# Sequence changes in a nanobody against a tomato leucine-rich repeat domain

The target is the leucine-rich repeat-containing N-terminal plant-type domain-containing protein from *Solanum lycopersicum*, and the binder is a nanobody.

Target sequence: MHVIALTDNYLTGNLPITICDHLPDLKGLYLCKNSLDGVIPPNLEKCRKLQKLELGDNEFIGTLPRELANLTALTYLYISDLHLEGEIPMEFGNLQKLHELDLAQNEVTGSVPHNIFNMSALQNIDFGENKLSGKQAAQPTPYKCTLLAKLRYLDHLNLS

Starting nanobody: EVQLVESGGGLVQPGGSLRLSCAASGRTISTFDQGWYRQAPGKGRELVAGIDNIEIFEGYADSVKGRFTISRDNAKNTLYLQMNSLRPEDTAVYYCAFESPYSSSDDEDDFDYWGQGTLVTVSS

A model of the two together, with the target as the first chain:
Amino acid sequence: MHVIALTDNYLTGNLPITICDHLPDLKGLYLCKNSLDGVIPPNLEKCRKLQKLELGDNEFIGTLPRELANLTALTYLYISDLHLEGEIPMEFGNLQKLHELDLAQNEVTGSVPHNIFNMSALQNIDFGENKLSGKQAAQPTPYKCTLLAKLRYLDHLNLS
Amino acid sequence: EVQLVESGGGLVQPGGSLRLSCAASGRTISTFDQGWYRQAPGKGRELVAGIDNIEIFEGYADSVKGRFTISRDNAKNTLYLQMNSLRPEDTAVYYCAFESPYSSSDDEDDFDYWGQGTLVTVSS
Repeated sequence: MHVIALTDNYLTGNLPITICDHLPDLKGLYLCKNSLDGVIPPNLEKCRKLQKLELGDNEFIGTLPRELANLTALTYLYISDLHLEGEIPMEFGNLQKLHELDLAQNEVTGSVPHNIFNMSALQNIDFGENKLSGKQAAQPTPYKCTLLAKLRYLDHLNLS
Repeated sequence: EVQLVESGGGLVQPGGSLRLSCAASGRTISTFDQGWYRQAPGKGRELVAGIDNIEIFEGYADSVKGRFTISRDNAKNTLYLQMNSLRPEDTAVYYCAFESPYSSSDDEDDFDYWGQGTLVTVSS
């Protein structure tokens, strides 16, 4: 199983903390536009092959787990329009393959860690509509969830 | 600016096959999600098949799953839809779309691009 694509479904409840234990080869997780709540689990770090993570437009709360910086294959991180708070972990500067970082429309505080500006693969950043302080490199480029991801229901999970 | 040109539509018998092509020209298209949509007479446009911008997944509507295959030839900058076991209910105008992950209208990388459509008619 390489992909879970359930964007724009009526999902509720928490993202299971064991999701990566069952899906070690997961490359894409597309869960935008649902009603998922609770925290973003630090255990997502166990999905070592994850390249694209889209959790935007949900009801997630709490802070950004620093453990997400262990997703060294990650190229797209879209976590906008949630209820996230706290500061951006400085460990996110370790995401050397990250092309896109969008955490707009949250309640994130503090300043942007300086080492994020040194990430050479980063092509687009959106930190808009947060409670950040200091100088930011963010551009007002609103992210849209990957709507094609609603085509991939749970059918792959029913194969045995 | 990206231009999309569909081809491959036509009239086919039930159970037949067609292959649609969507040739893209202009700017680099590596940042777009890509899909095929269709619109039957009197109906809304529906997403039929999609492939994400980094090509880690392909998705299909339930109505076409197992019969249609989306694919891409990067050397020719062309998106394909192989349609097998065609049914009369597959009759529609088919559109390819390159969908930006961004909503801004000020940058060409933020635009969604659509082809003109190609008619597929499946008649008994």

Residues are numbered sequentially along each chain as shown. The structures and the outcomes described here are all computed by models, and none has been tested at the bench.

## 1. Ser103 to Asn and Asp110 to Leu

Both replacements lie in CDR3 of the starting design, which serves as the first baseline. The Ser103 to Asn, Asp110 to Leu variant is predicted to show essentially unchanged binding to the target. Ser103 pairs through its backbone with the backbone of target Pro142 and packs against target Lys144; Asn103 keeps the pairing but loses the packing. Asp110 makes only slight contact with target Thr141, and Leu110 has no lasting contact. The small effect probably reflects how little either side chain contributes. The baseline stays as it was.

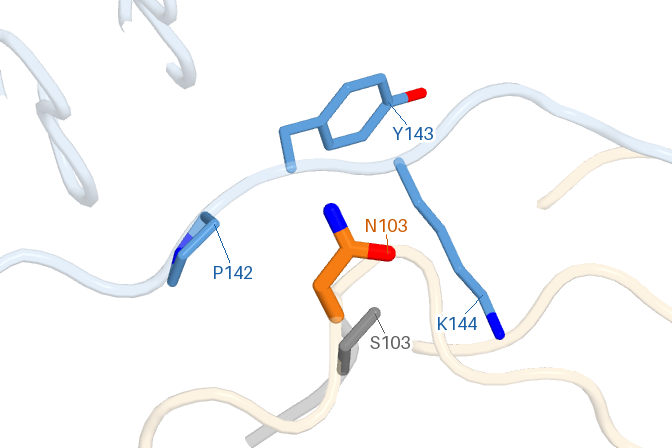
Close-up of Ser103 to Asn, with the old side chain in gray, the new one in orange and target residues Pro142, Tyr143 and Lys144 in blue. Each close-up shows one of several predicted models, with close polar atoms joined by dashes; the text counts only contacts that most of the models share.

## 2. Glu58 to Ile and Ser100 to Asp

Glu58 to Ile in CDR2, combined with Ser100 to Asp in CDR3, is predicted to improve binding. Residue 58 has no steady target contact before or after. Ser100 gives up a backbone hydrogen bond to target Lys144, and Asp100 only brushes that lysine. Nearby, however, binder Glu99 gains a salt bridge with Lys144 and Ser103 a hydrogen bond to it, while Ser103 loses its backbone pairing with Pro142. Added negative charge near a lysine may help, but the two replacements are not separated. Both carry forward into the new baseline.

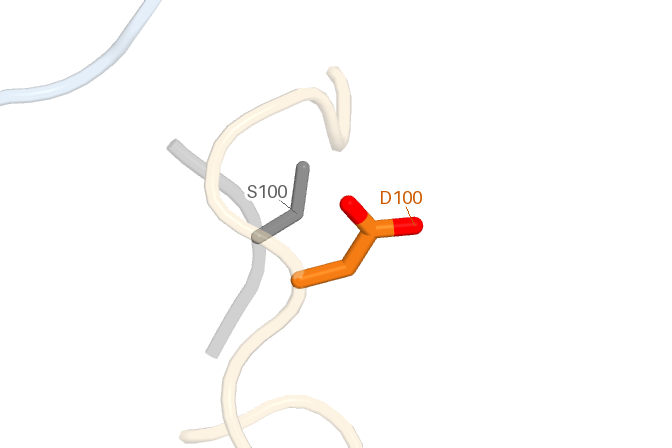
Close-up of Ser100 to Asp, with no target residue close enough to be drawn.

## 3. Ile58 to Pro, Ser105 to Gly and Glu108 to Tyr

Together, Ile58 to Pro in CDR2 and Ser105 to Gly and Glu108 to Tyr in CDR3 are predicted to weaken binding to the target severely. In the baseline, Glu108 forms a salt bridge with target Lys33 and packs against Lys33 and Leu147. Ser105 makes marginal contact with Lys144, and Ile58 has no steady contact. The variant's placement on the target is too uncertain for its new contacts to be read. One likely contribution is the loss of negative charge opposite Lys33, since tyrosine cannot replace that salt bridge. The baseline is retained.

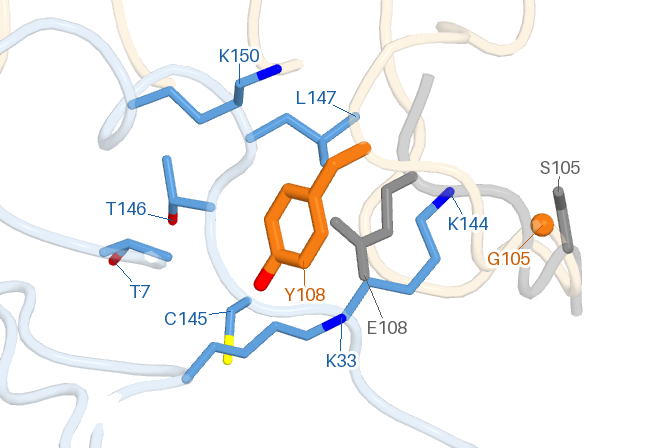
Close-up of Glu108 to Tyr and Ser105 to Gly, near target residues Lys33, Lys144 and Leu147.

## 4. Gly35 to Lys and Phe57 to Gly

For the binder in complex with the target, the variant with Gly35 to Lys in CDR1 and Phe57 to Gly in CDR2 is computed to be strongly affinity-reducing. Phe57 packs on target Ala5, Tyr30, Leu148 and Ala149, and its backbone hydrogen-bonds to Tyr30. Gly35 lies at the edge of Leu148. No reliable arrangement is predicted for the variant, so its contacts remain unknown. Glycine has no side chain with which to fill the nonpolar site under Phe57, which plausibly accounts for part of the loss. Neither replacement is kept.

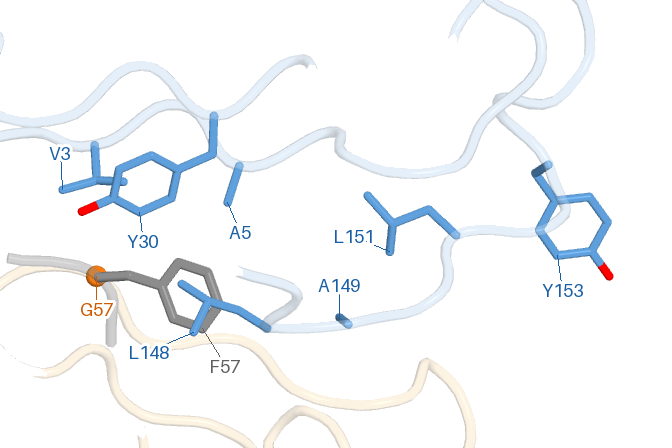
Close-up of Phe57 to Gly, with target residues Ala5, Tyr30, Leu148 and Ala149 among those drawn.

## 5. Ile51 to Phe and Tyr102 to Phe

Computationally, the binder carrying Ile51 to Phe in CDR2 and Tyr102 to Phe in CDR3 binds far less favorably than the baseline. Tyr102 hydrogen-bonds to target Glu100 and packs on Glu100, Asn124 and Tyr143. Phe102 keeps that packing and adds Tyr76, but without a hydroxyl it cannot make the hydrogen bond. Residue 51 lightly touches Leu148 in both forms. Elsewhere, Ile56 gains packing on Lys52, and Phe57 loses its backbone hydrogen bond to Tyr30. The lost polar contacts may matter, though they hardly explain so large a drop. The baseline does not change.

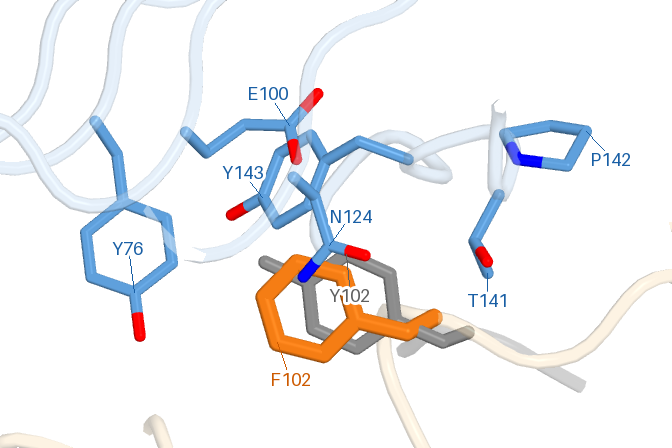
Close-up of Tyr102 to Phe, with target residues Tyr76, Glu100, Asn124 and Tyr143 among those drawn.

## 6. Asp33 to Thr and Ile54 to Leu

The variant combining Asp33 to Thr in CDR1 with Ile54 to Leu in CDR2 is predicted to show reduced binding to the target, by a plain margin. Both Asp33 and Thr33 pack on target Leu148. Ile54 packs on Lys52 and Tyr76, and Leu54 keeps both while adding Thr75. Ile56 also gains packing on Lys52, and the backbone of Ser105 gains a hydrogen bond to Lys144. Nothing in these contacts explains the decline. The earlier residues remain in the baseline.

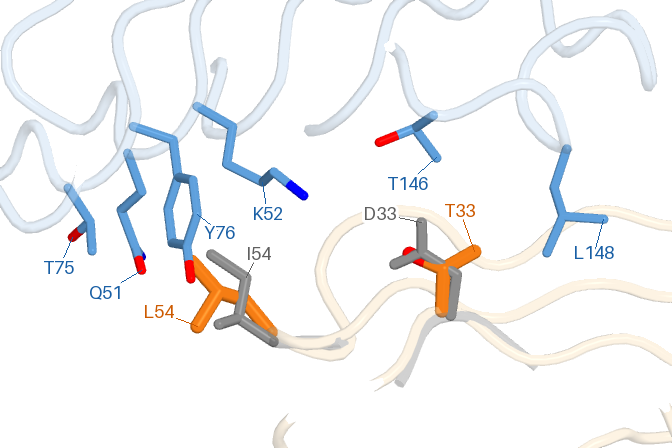
Close-up of Ile54 to Leu and Asp33 to Thr, near target residues Lys52, Thr75, Tyr76 and Leu148.

## 7. Asp52 to Asn, Tyr102 to Trp and Ser104 to Ile

Asp52 to Asn in CDR2, with Tyr102 to Trp and Ser104 to Ile in CDR3, is predicted to weaken binding greatly. Asp52 hydrogen-bonds to target Tyr30 and forms a salt bridge with Lys52. Tyr102 holds its hydrogen bond to Glu100 and its packing on Glu100, Asn124 and Tyr143, whereas Ser104 just reaches Thr141. The model does not settle on a dependable position for the variant. Asparagine is uncharged and cannot preserve the salt bridge with Lys52, a probable but not isolated cause. The set is not carried forward.

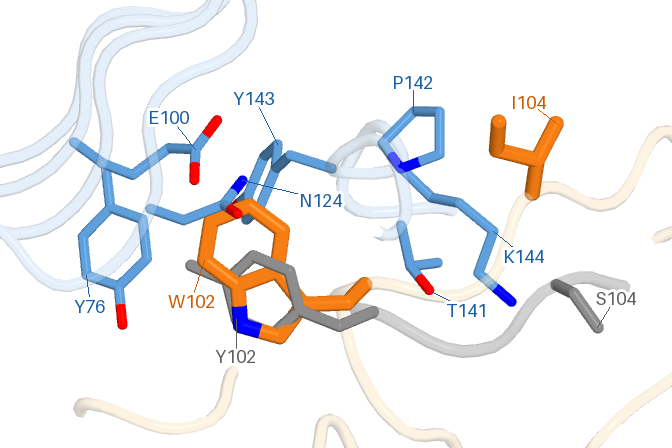
Close-up of Tyr102 to Trp and Ser104 to Ile, laid onto the earlier design's pose, with target residues Glu100, Asn124, Thr141 and Tyr143 among those drawn.

## 8. Gln34 to Ser and Phe57 to Leu

Gln34 to Ser in CDR1 and Phe57 to Leu in CDR2 are together predicted to strengthen binding to the target. Gln34 has slight contact with target Leu148, and Ser34 has none that persists. Leu57 still packs on Ala5 and Leu148 and adds Leu151, but gives up Tyr30, Ala149 and the backbone hydrogen bond. The whole binder shifts: Thr31 now packs on Glu100, Asp33 on Leu147 and Leu47 on Lys150, while Leu47 leaves Leu148 and Tyr102 loses its hydrogen bond to Glu100 and its packing on Asn124. Leucine probably suits this site because it remains nonpolar while being smaller. Both replacements enter the baseline.

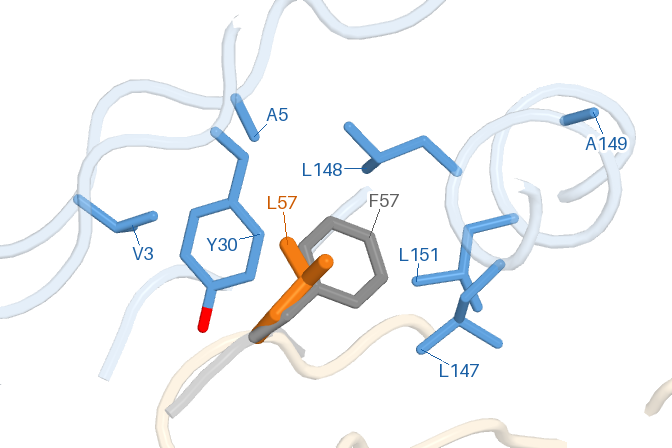
Close-up of Phe57 to Leu, with target residues Ala5, Tyr30, Leu148 and Leu151 among those drawn.

## 9. Asn53 to Tyr and Tyr102 to Val

For the binder in complex with the target, the variant with Asn53 to Tyr in CDR2 and Tyr102 to Val in CDR3 is expected to be strongly affinity-reducing. Asn53 hydrogen-bonds to target Lys52 and Tyr76. In the shifted baseline, Tyr102 hydrogen-bonds to Asp102, packs on Gln139, Pro142 and Tyr143, and uses its backbone to hydrogen-bond to Thr141. The variant's own contacts cannot be assigned with confidence. Valine's side chain cannot hydrogen-bond to Asp102, which may be part of the problem. The baseline keeps Asn53 and Tyr102.

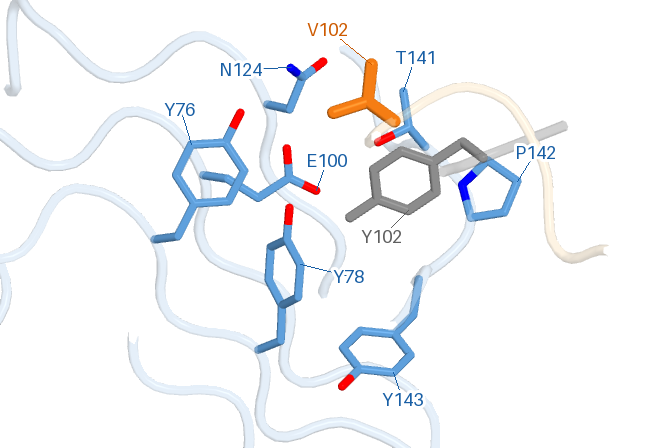
Close-up of Tyr102 to Val, with target residues Glu100, Asn124, Thr141 and Tyr143 among those drawn.

## 10. Ser30 to Asn and Gly50 to Asn

Computationally, the binder carrying Ser30 to Asn in CDR1 and Gly50 to Asn in CDR2 binds comparably to the baseline. Ser30 meets target Tyr76 only at its edge; Asn30 hydrogen-bonds to Gln123 and, through its backbone, to Tyr76. Gly50 lightly touches Leu151 and Leu154, while Asn50 packs on Leu148. The pose shifts, and Asp33 loses packing on Leu147, as does Leu47 on Lys150 and Leu154. The gains and losses may roughly cancel. The baseline continues without these replacements.

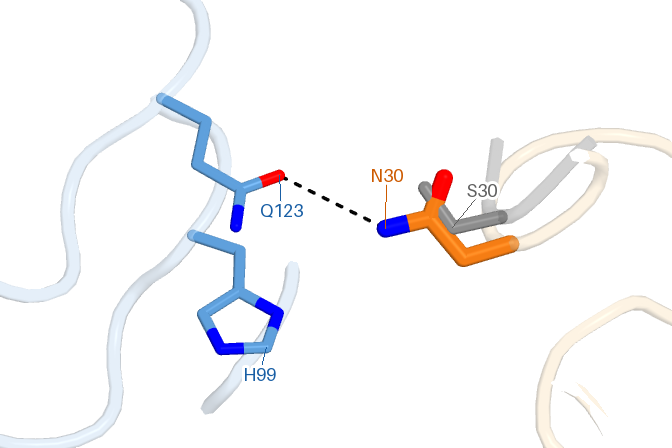
Close-up of Ser30 to Asn, near target residues His99 and Gln123.

## 11. Glu99 to Leu, Tyr102 to Arg and Asp107 to Ser

The variant with Glu99 to Leu, Tyr102 to Arg and Asp107 to Ser, all in CDR3, is predicted to show improved binding to the target. Glu99 gives up salt bridges with target Lys144 and Lys150, and Leu99 packs on Leu147 instead. Arg102 forms salt bridges with Glu100, Asp102 and Asp126, packs on Asn124, Pro140 and Tyr143, and retains the backbone hydrogen bond to Thr141. Ser107 gains a backbone hydrogen bond to Lys144, and Asp109 a salt bridge with Lys150. Some packing by Thr31, Asp33 and Leu47 disappears. Arginine's positive charge suits this acidic patch, although its share of the gain is not isolated. All three replacements join the baseline.

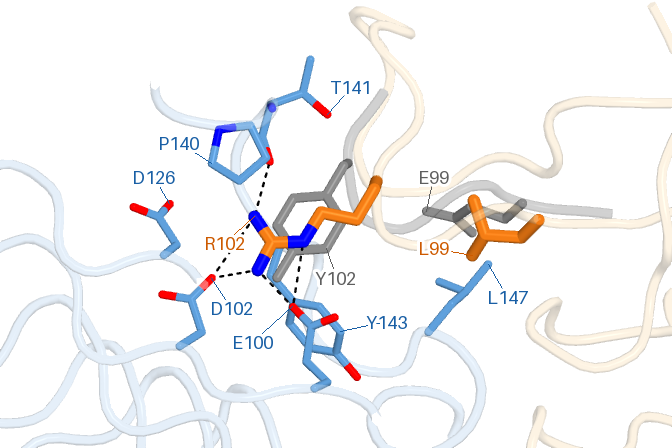
Close-up of Tyr102 to Arg and Glu99 to Leu, with target residues Glu100, Asp102, Asp126 and Leu147 among those drawn.

## 12. Thr31 to Ser and Pro101 to Tyr

Thr31 to Ser in CDR1 with Pro101 to Tyr in CDR3 is predicted to weaken binding markedly. Thr31 has marginal contact with target Tyr76 and Gln123, which Ser31 does not hold. Tyr101 preserves the packing on Tyr143 and the backbone pairing with Lys144, and adds packing and a hydrogen bond to Tyr76. Meanwhile, neighboring Arg102 loses its salt bridge with Asp126. The bulkier tyrosine may disturb that arginine, but the contacts do not fully explain the fall. The baseline is unchanged.

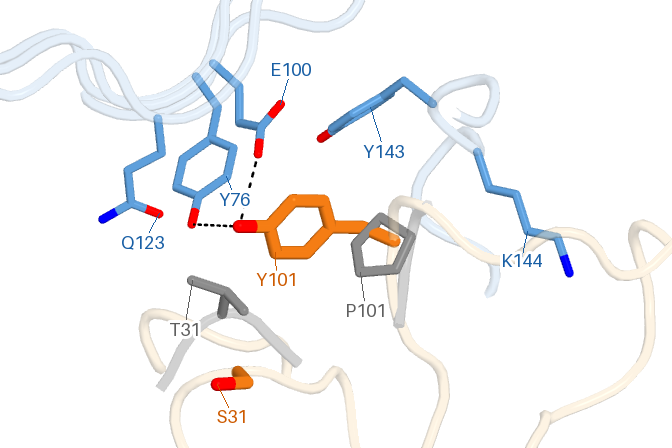
Close-up of Pro101 to Tyr and Thr31 to Ser, near target residues Tyr76, Gln123, Tyr143 and Lys144.

## 13. Thr31 to Lys and Leu57 to Pro

Thr31 to Lys in CDR1 and Leu57 to Pro in CDR2 are together predicted to weaken binding to the target strongly. Leu57 packs on target Ala5, Tyr30, Leu148 and Ala149; Pro57 has no steady contact. Lys31 merely grazes Glu100. As the pose moves, Asp33 gains a salt bridge with Lys52 and a hydrogen bond to Thr146, and Leu47 packs on Leu151. Against this, Asp52 loses its salt bridge with Lys52, Asp109 its salt bridge with Lys150, and Phe111 its packing on Leu147. Losing the nonpolar contact at position 57 is a likely contributor. The baseline retains Thr31 and Leu57.

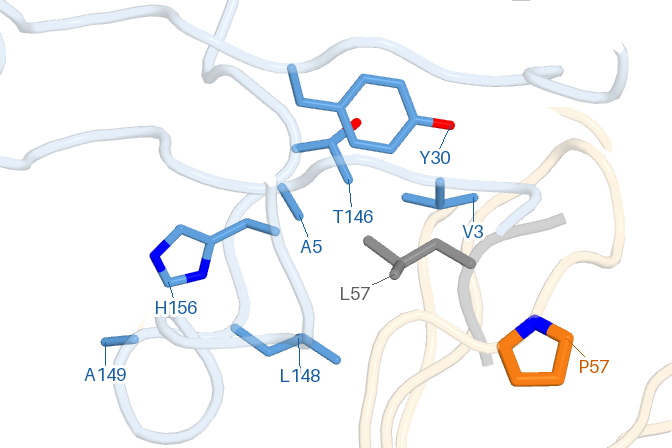
Close-up of Leu57 to Pro, with target residues Ala5, Tyr30, Leu148 and Ala149 among those drawn.

## 14. Asp106 to Ser and Asp110 to Glu

For the binder in complex with the target, the variant with Asp106 to Ser and Asp110 to Glu, both in CDR3, is modelled as affinity-neutral. Residue 106 has no steady target contact in either form, and residue 110 has the same faint contact with target Leu147 as aspartate or glutamate. With so little contact to alter, a neutral result is unsurprising. The baseline remains in place.

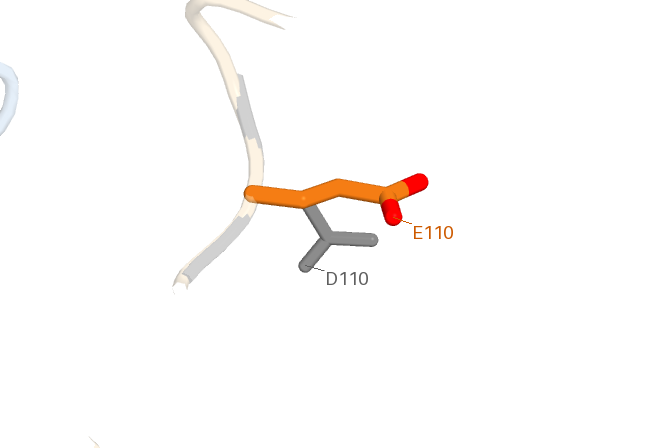
Close-up of Asp110 to Glu, with no target residue close enough to be drawn.

## 15. Asp33 to Ser, Ile54 to Gln and Leu99 to Trp

Computationally, the binder carrying Asp33 to Ser in CDR1, Ile54 to Gln in CDR2 and Leu99 to Trp in CDR3 binds far less favorably than the baseline. Ile54 packs on target Gln51, Lys52 and Tyr76, Leu99 packs on Leu147, and Asp33 lies at the margin of Lys52, Thr146 and Leu147. No trustworthy pose emerges for the variant. Tryptophan is much larger than leucine and may not fit against Leu147, though any of the three could be responsible. None is adopted.

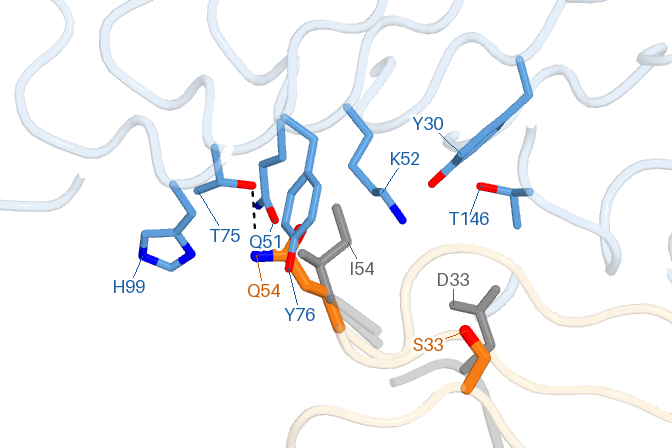
Close-up of Ile54 to Gln and Asp33 to Ser, with target residues Gln51, Lys52, Tyr76 and Thr146 among those drawn.

## The final design

The best design overall is the baseline established by Glu99 to Leu, Tyr102 to Arg and Asp107 to Ser. It also carries Glu58 to Ile, Ser100 to Asp, Gln34 to Ser and Phe57 to Leu, and its predicted binding is far better than that of the starting nanobody.

Final nanobody: EVQLVESGGGLVQPGGSLRLSCAASGRTISTFDSGWYRQAPGKGRELVAGIDNIEILIGYADSVKGRFTISRDNAKNTLYLQMNSLRPEDTAVYYCAFLDPRSSSDSEDDFDYWGQGTLVTVSS

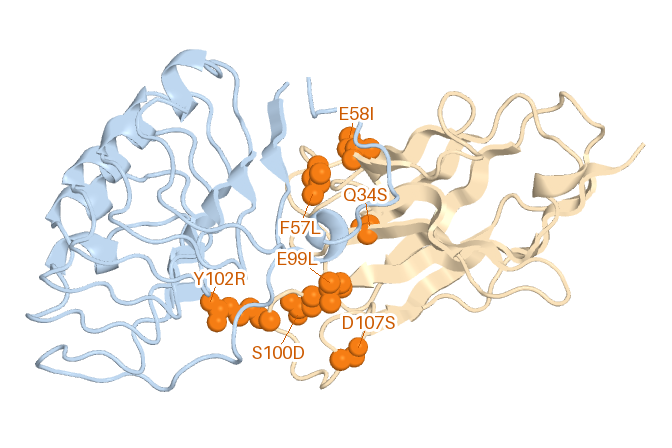
The whole final complex, with the target in pale blue, the binder in pale orange and the side chains that differ from the start shown as orange spheres.

## What this target wants from a binder

The predictions favor a nonpolar CDR2 surface flanked by acidic residues. At position 57, leucine is favored over phenylalanine, while glycine and proline accompany large losses. Isoleucine at 54 is best left alone, since leucine and glutamine both appear in weaker variants. Asn53 and Asp52 supply polar contacts to target Lys52 and its neighbors, and the variants that replace them fare much worse.

In CDR3, the predictions favor arginine at 102, facing target Glu100, Asp102 and Asp126; phenylalanine, tryptophan and valine all occur in much weaker variants. Leucine at 99 suits target Leu147, whereas tryptophan there is risky. Pro101 is better kept. Acidic residues at 108, 109 and 112 match target Lys33, Lys150 and Lys144, although only position 108 is tested by replacement. Position 110 appears tolerant. Because every variant combines replacements, these preferences remain provisional until each change is examined alone.